Nanobody mutations at the surface of a Wallemia UBC domain protein

How do you grip a surface where greasy side chains sit among polar groups that are comfortable in water? A binder has to cover the former without stranding the latter. That is the problem posed by this patch of helices and loops on a UBC core domain-containing protein from the fungus Wallemia.

The target: MSFLATKRLSKELKDLNDKGCPTGIQLLQSDDLHKWIFELEAYDSIYSDDKLALMFRFSGQYPIDSPAVQFVVGELEGATYKAPVHPHVYSNGHICASILSDGWSPVLNVSAVCLTIQSSMSHEFTQTSLSSHSVLTSCKSKQLPPDNDRYVARAPENPKKTRWEFHDDTV

The starting nanobody: QLQLVESGGGLVQAGGSMRLSCAASGSISGPFYGWHRQAPGKQRELVAAISGDYIGYDDSVKGRFTISRDNTKNTVYLQMNSLKVEDTAVYYCARIDFLRDGKIYWGQGTQVTVSS

Residues are numbered sequentially along each chain, not by an antibody scheme. Every structure and outcome here is computed, and none has been confirmed by experiment.

At the start, the nanobody meets the target through Phe32 in CDR1, Tyr54 in CDR2, Phe98, Leu99 and Arg100 in CDR3, and the framework residue Leu46. Each mutant of the binder is built on and compared with the best design so far, called the reference.

1. Once Asp58→Leu/Phe98→Ile is introduced, the predicted interaction stays about the same. In CDR2, Leu58 rests against target Val107, which the aspartate only grazed. Ile98 gives up the phenylalanine's hydrogen bonds to target Ser98 and its packing with Gly103 and Leu108, while reaching target Ala97 and Ile117 in a shifted pose. Gains and losses may cancel, and the starting design remains the reference.

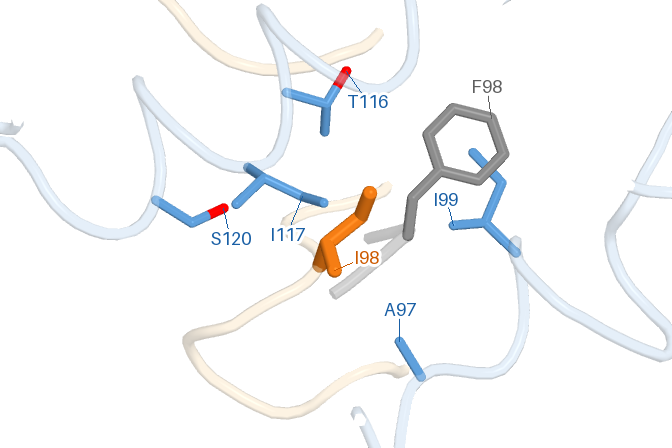
Phe98→Ile near target Ala97, Ile99, Thr116 and Ile117, with the old binder laid onto the new pose, the old side chain gray, the new one orange and target residues blue. Throughout, dashed lines are the polar contacts of just the one model drawn; the discussion ignores those that don't recur across predictions.

2. With Tyr54→Leu/Gly56→Ser in CDR2, the binder is predicted to be far looser than the reference. Tyr54 hydrogen-bonds to the backbone of target Val107 and lies against Leu108, Asn109 and Ala112, while binder Gly56 only skims Val107. Leucine lacks both ring and hydroxyl, but the mutant cannot be placed reliably, so its contacts are unknown.

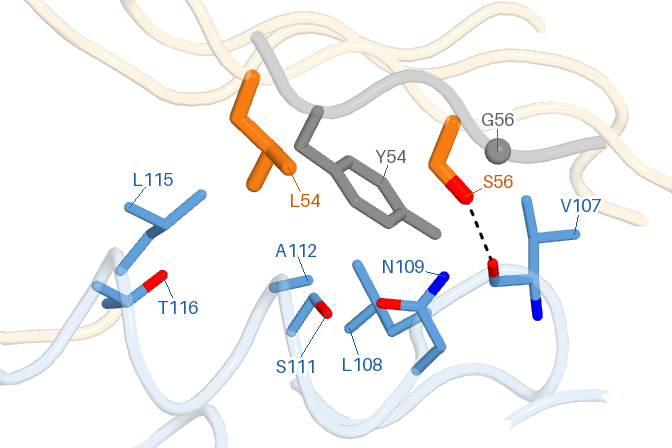
Tyr54→Leu/Gly56→Ser beside target Val107, Leu108, Asn109 and Ala112.

3. Should the binder carry Phe98→Ile/Arg100→His, its affinity is expected to fall. The pose moves, and Ile98 again loses the hydrogen bonds to target Ser98, bonding to Ser120 instead. His100 leaves target Asp169 for a backbone hydrogen bond to His88 and packing with Phe125. These new CDR3 contacts apparently do not repay the old ones.

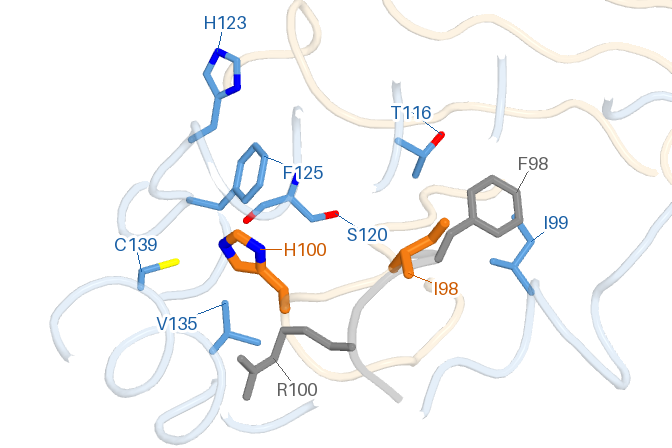
Phe98→Ile/Arg100→His near target Ile99, Ser120 and Phe125, with the old binder laid onto the new pose.

4. Bearing Gly56→Ala/Tyr57→Thr, the nanobody is predicted to bind less strongly. The new methyl group at 56 meets target Val107, while position 57 stays marginal. As the binder shifts, its Tyr54 swaps the hydrogen bond to target Val107 for one to Asn109 and slips off Leu108. Small CDR2 changes may thus act through a neighbor.

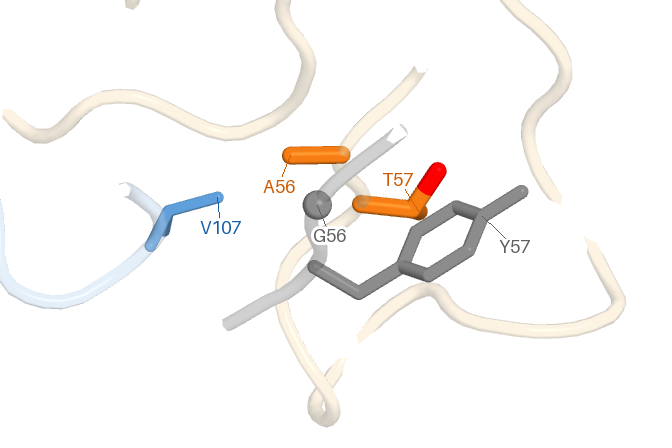
Gly56→Ala/Tyr57→Thr next to target Val107.

5. Once Tyr54→Phe/Leu99→Asn is in place, the modelled interaction weakens sharply, and no dependable pose emerges. Phenylalanine keeps the ring but lacks the hydroxyl for bonding to target Val107. Asparagine puts a polar amide where leucine leaned on target Ser120. Either mutation could be responsible.

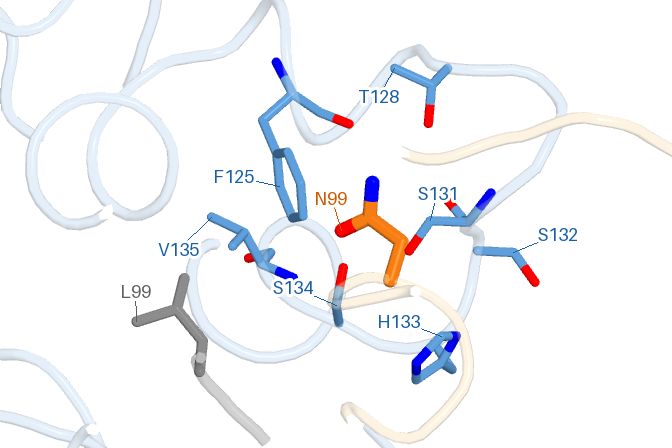
Leu99→Asn laid onto the earlier pose, with target Phe125, Thr128 and His133.

6. Phe32→Arg/Tyr54→His gives a much looser predicted binder than the reference. Both original rings cover target Leu108 and Ala112. A charge and a smaller, more polar ring plausibly suit that nonpolar patch poorly, though there is no trustworthy pose to check this against.

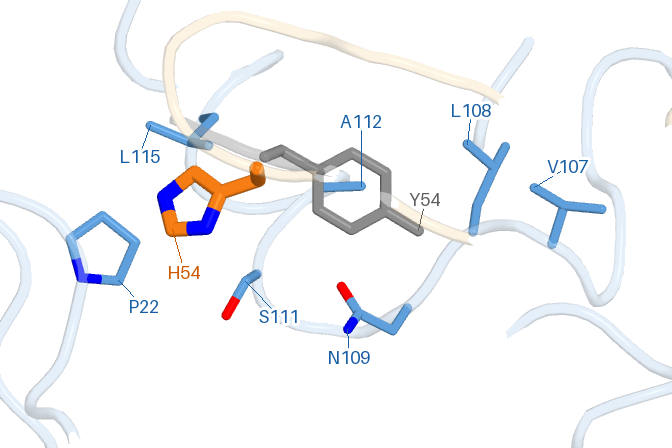
Tyr54→His laid onto the earlier pose, with target Val107, Leu108, Asn109 and Ala112.

7. If CDR3 carries Asp101→Ser/Gly102→Ala, predicted affinity falls. Binder Asp101 only brushes target Phe166, and its replacement only brushes Ser98 and Asp168. Position 102 hardly reaches target Ser98 in either form. The pose shifts, but these faint contacts do not explain the loss.

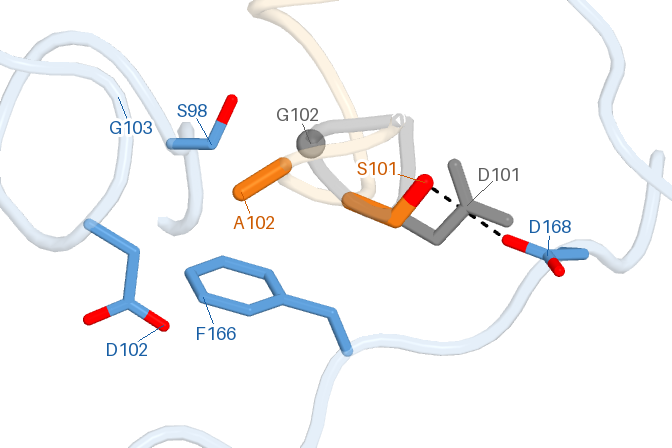
Asp101→Ser/Gly102→Ala near target Ser98, Phe166 and Asp168.

8. With Phe98→Met/Asp101→Ser, the nanobody is computed to bind less strongly. In the altered pose, Met98 keeps the backbone pairing with target Ser98 and touches Thr116 and Ser120, but no longer covers Ile99, Gly103 or Leu108. Binder Ser101 stays peripheral. A flexible chain may fill this spot less well than a ring, although the serine could share the blame.

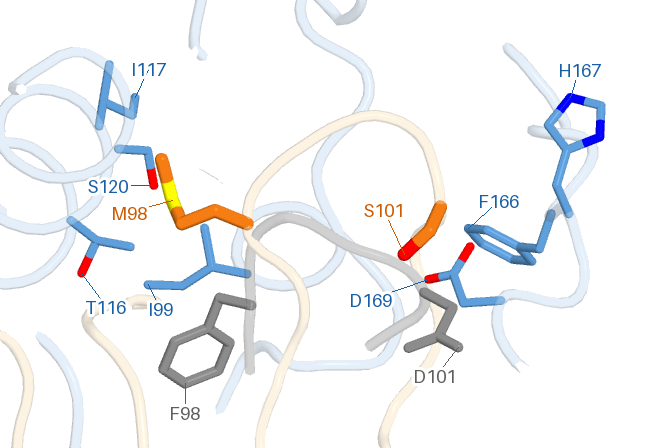
Phe98→Met/Asp101→Ser with target Ile99, Thr116, Ser120 and Phe166.

9. Once Tyr54→Asn/Leu99→Gln is introduced, the predicted interaction becomes far weaker. Polar amides replace the ring over target Leu108 and Ala112 and the leucine against target Ser120. Lost nonpolar packing is a reasonable guess, but the complex is too uncertain to show it.

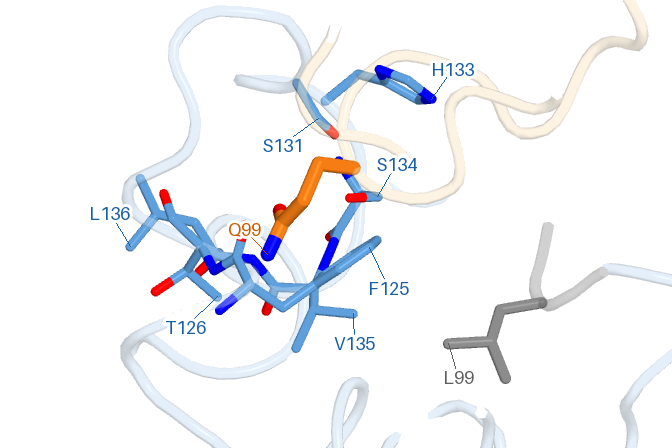
Leu99→Gln laid onto the earlier pose, with target Phe125, His133 and Val135.

10. The Tyr54→Ile/Phe98→Asn mutant is expected to be far looser than the reference. It removes an aromatic ring from both CDR2 and CDR3, each of which touched target Leu108. Asparagine seems a poor partner for target Ile99, though no credible binding arrangement is available to inspect.

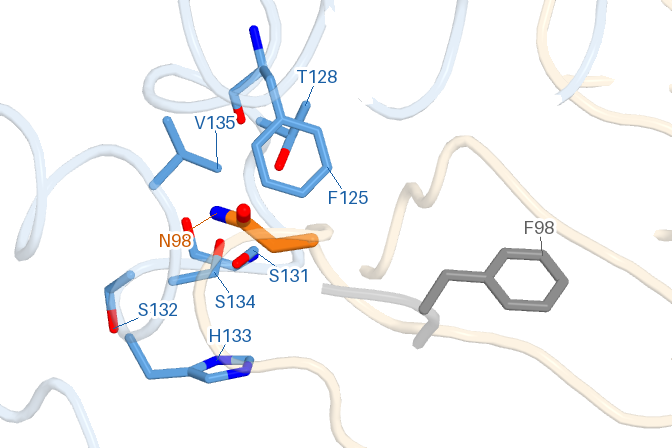
Phe98→Asn laid onto the earlier pose, with target Phe125, Thr128 and Val135.

11. Should the binder carry Pro31→Tyr/Asp101→Pro, its predicted affinity rises. Two fringe positions now engage: Tyr31 in CDR1 packs against target Phe125, where proline had only grazed Leu130, and Pro101 settles onto target Phe166. The pose adjusts, and binder Leu99 also reaches target Ala97. Both new rings plausibly offer these phenylalanines useful nonpolar surface, though their contributions cannot be separated. This mutant becomes the reference.

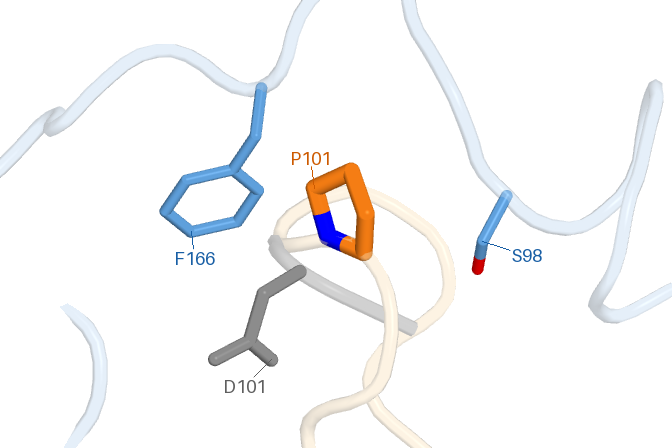
Asp101→Pro beside target Ser98 and Phe166.

12. Bearing Tyr31→Trp/Arg100→Tyr, the nanobody binds with about the same predicted strength. Trp31 loses target Phe125 and finds no stable partner. Tyr100 trades the arginine's salt bridge with target Asp169 for packing against His88. Either that compensates or the lost contacts matter little. Neither mutation is kept.

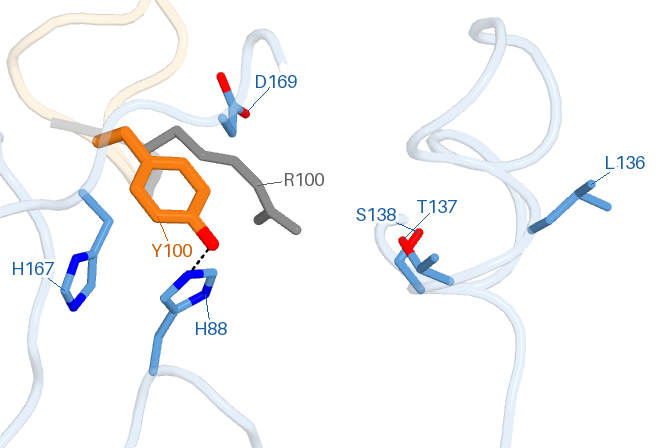
Arg100→Tyr near target His88, His167 and Asp169.

13. Once Ser51→Ala/Tyr54→Met is introduced, the predicted interaction strengthens. Met54 gives up target Leu108 and the hydrogen bond to Val107, keeps Asn109 and Ala112, and adds Ser111 and Leu115 on the helix. Binder Ala51, like the serine, only skims Leu115, while Phe98 gains a backbone hydrogen bond with target Ile99. Unbranched, flexible methionine may follow the helix especially well, although Ala51 could contribute. Both mutations join the reference.

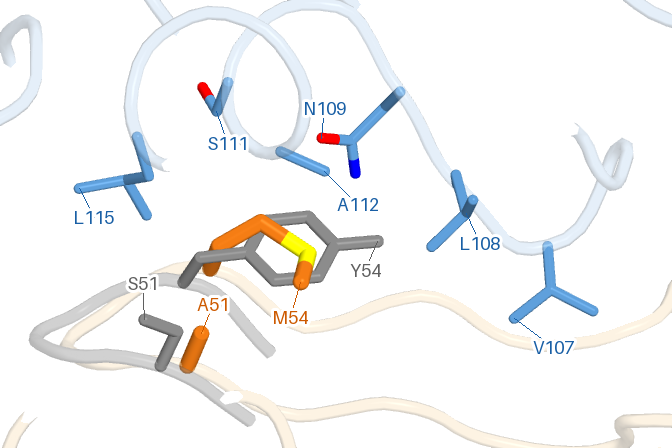
Ser51→Ala/Tyr54→Met with target Asn109, Ser111, Ala112 and Leu115.

14. Phe32→Leu/Pro101→Ser is predicted to be looser than this new reference. Leu32 touches target Leu108 instead of Ala112 and Leu115, and Ser101 all but lets go of target Phe166. The binder repositions, and its Phe98 loses the hydrogen bonds to target Ser98. New contacts, including one from binder Gly30 to target Ser119, seem insufficient to compensate.

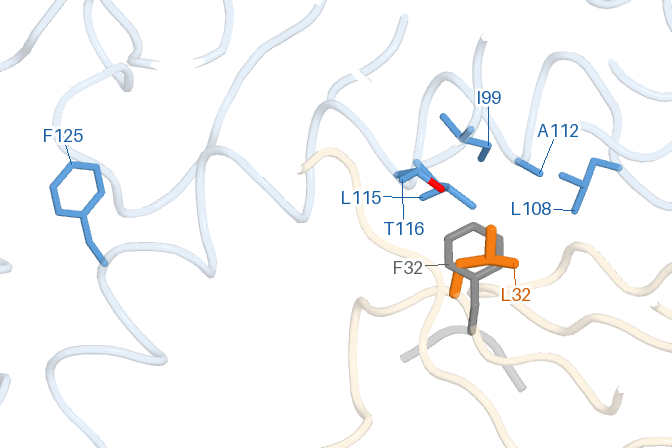
Phe32→Leu among target Leu108, Ala112 and Leu115.

15. If the binder carries Phe32→Leu/Ala51→Val, its computed affinity holds roughly steady. Leu32 again moves to target Leu108, and the bonds to target Ser98 again disappear. This time binder Val51 covers target Ala112 and Leu115, the surface the phenylalanine vacates. That, or retaining binder Pro101, may explain the difference from the previous mutant. The reference stands.

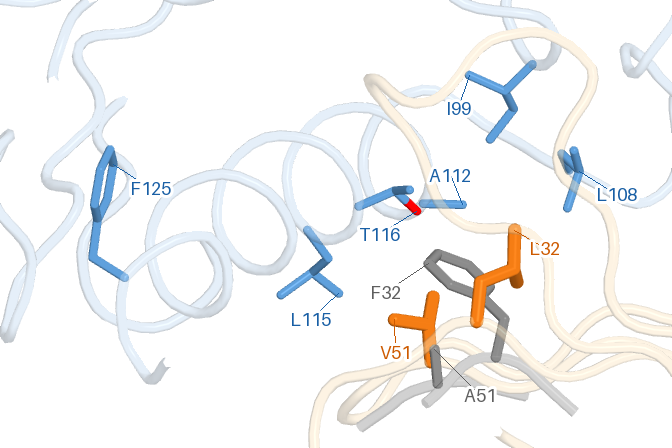
Phe32→Leu/Ala51→Val among target Leu108, Ala112 and Leu115.

16. Bearing Phe98→Tyr/Pro101→Leu, the nanobody is expected to bind less strongly. Tyr98 reproduces the phenylalanine's hydrogen bonds and packing despite a shift in pose, whereas Leu101 loses target Phe166. The contacts point toward the missing proline, but a cost for the added hydroxyl cannot be excluded.

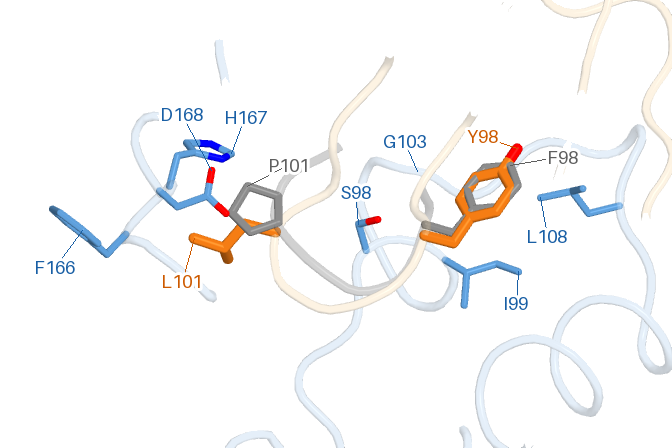
Phe98→Tyr/Pro101→Leu with target Ser98, Ile99, Leu108 and Phe166.

17. Once Ala49→Gly/Phe98→Tyr is made, the modelled interaction weakens greatly, leaving no reliable pose. Ala49 in CDR2 scarcely touches target Val107 and Leu108, so glycine might instead loosen the binder's own structure. Tyr98 adds a polar group to a ring that sat against target Ile99 and Leu108. The cause remains unresolved.

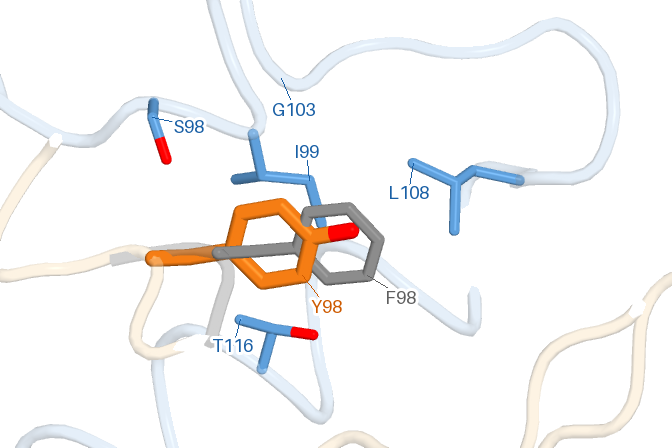
Phe98→Tyr near target Ser98, Ile99, Gly103 and Leu108.

18. With Phe32→Val/Leu99→Trp, the predicted binder is far looser than the reference. Val32 loses the packing with target Ala112 and Leu115. Where leucine met target Ala97 and Ser120, Trp99 spreads across His86, His88, Val89, Ser120 and Met121. In the changed pose, binder Phe98 loses target Leu108 and part of its backbone hydrogen bonding. A broader footprint at one position apparently cannot offset disruption at the others.

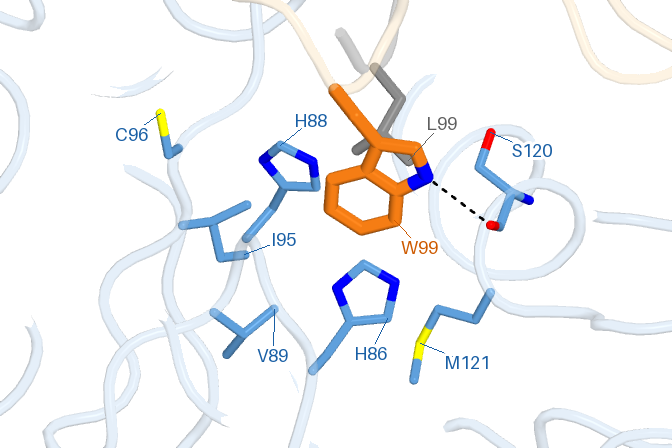
Leu99→Trp with target His86, His88, Val89, Ser120 and Met121.

The best design overall is mutant 13, which carries Pro31→Tyr/Ser51→Ala/Tyr54→Met/Asp101→Pro. Its predicted binding is far better than that of the start, and its interface is modelled with moderate confidence.

Its sequence: QLQLVESGGGLVQAGGSMRLSCAASGSISGYFYGWHRQAPGKQRELVAAIAGDMIGYDDSVKGRFTISRDNTKNTVYLQMNSLKVEDTAVYYCARIDFLRPGKIYWGQGTQVTVSS

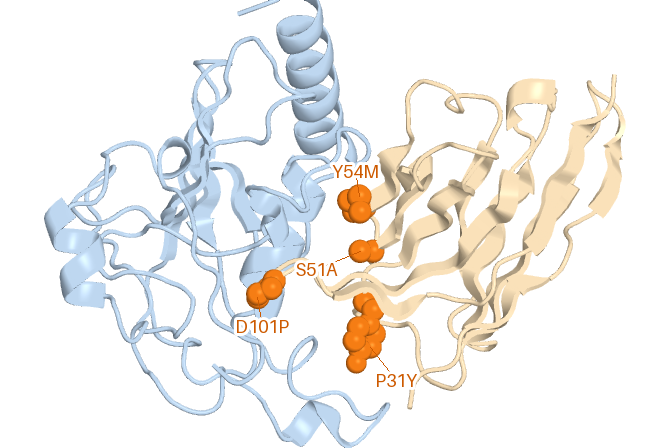
The whole final complex, with the target pale blue, the binder pale orange and side chains that differ from the start as orange spheres.

What does this target want from a binder? The predictions favor nonpolar cover for the target helix bearing Ala112 and Leu115, supplied here by binder Phe32 and Met54. Leucine at 32 breaks even only alongside Val51. At 54, methionine paired with Ala51 outperforms tyrosine, so the tyrosine's hydrogen bond is dispensable in that setting. Yet greasiness alone is no guarantee: mutants with leucine, isoleucine or phenylalanine there fare very poorly, as do those with histidine or asparagine, though each also carries a second mutation.

In CDR3, the predictions favor Phe98, with its backbone paired to target Ser98 and Ile99 and its side chain against Ile99, Gly103 and Leu108. Beside it, they favor binder Leu99 against target Ala97 and Ser120, and binder Pro101 against target Phe166. Every mutant that replaces either one does worse. Binder positions 31 and 100 look more forgiving, and Tyr31 even changes partner to target Thr128 in the final model.

The changes to avoid, as far as paired mutations can tell, are polar or charged replacements for the nonpolar packing residues, a smaller side chain at 32 with nothing to fill the gap, and added bulk at 99 that may pull the binder's Phe98 out of place.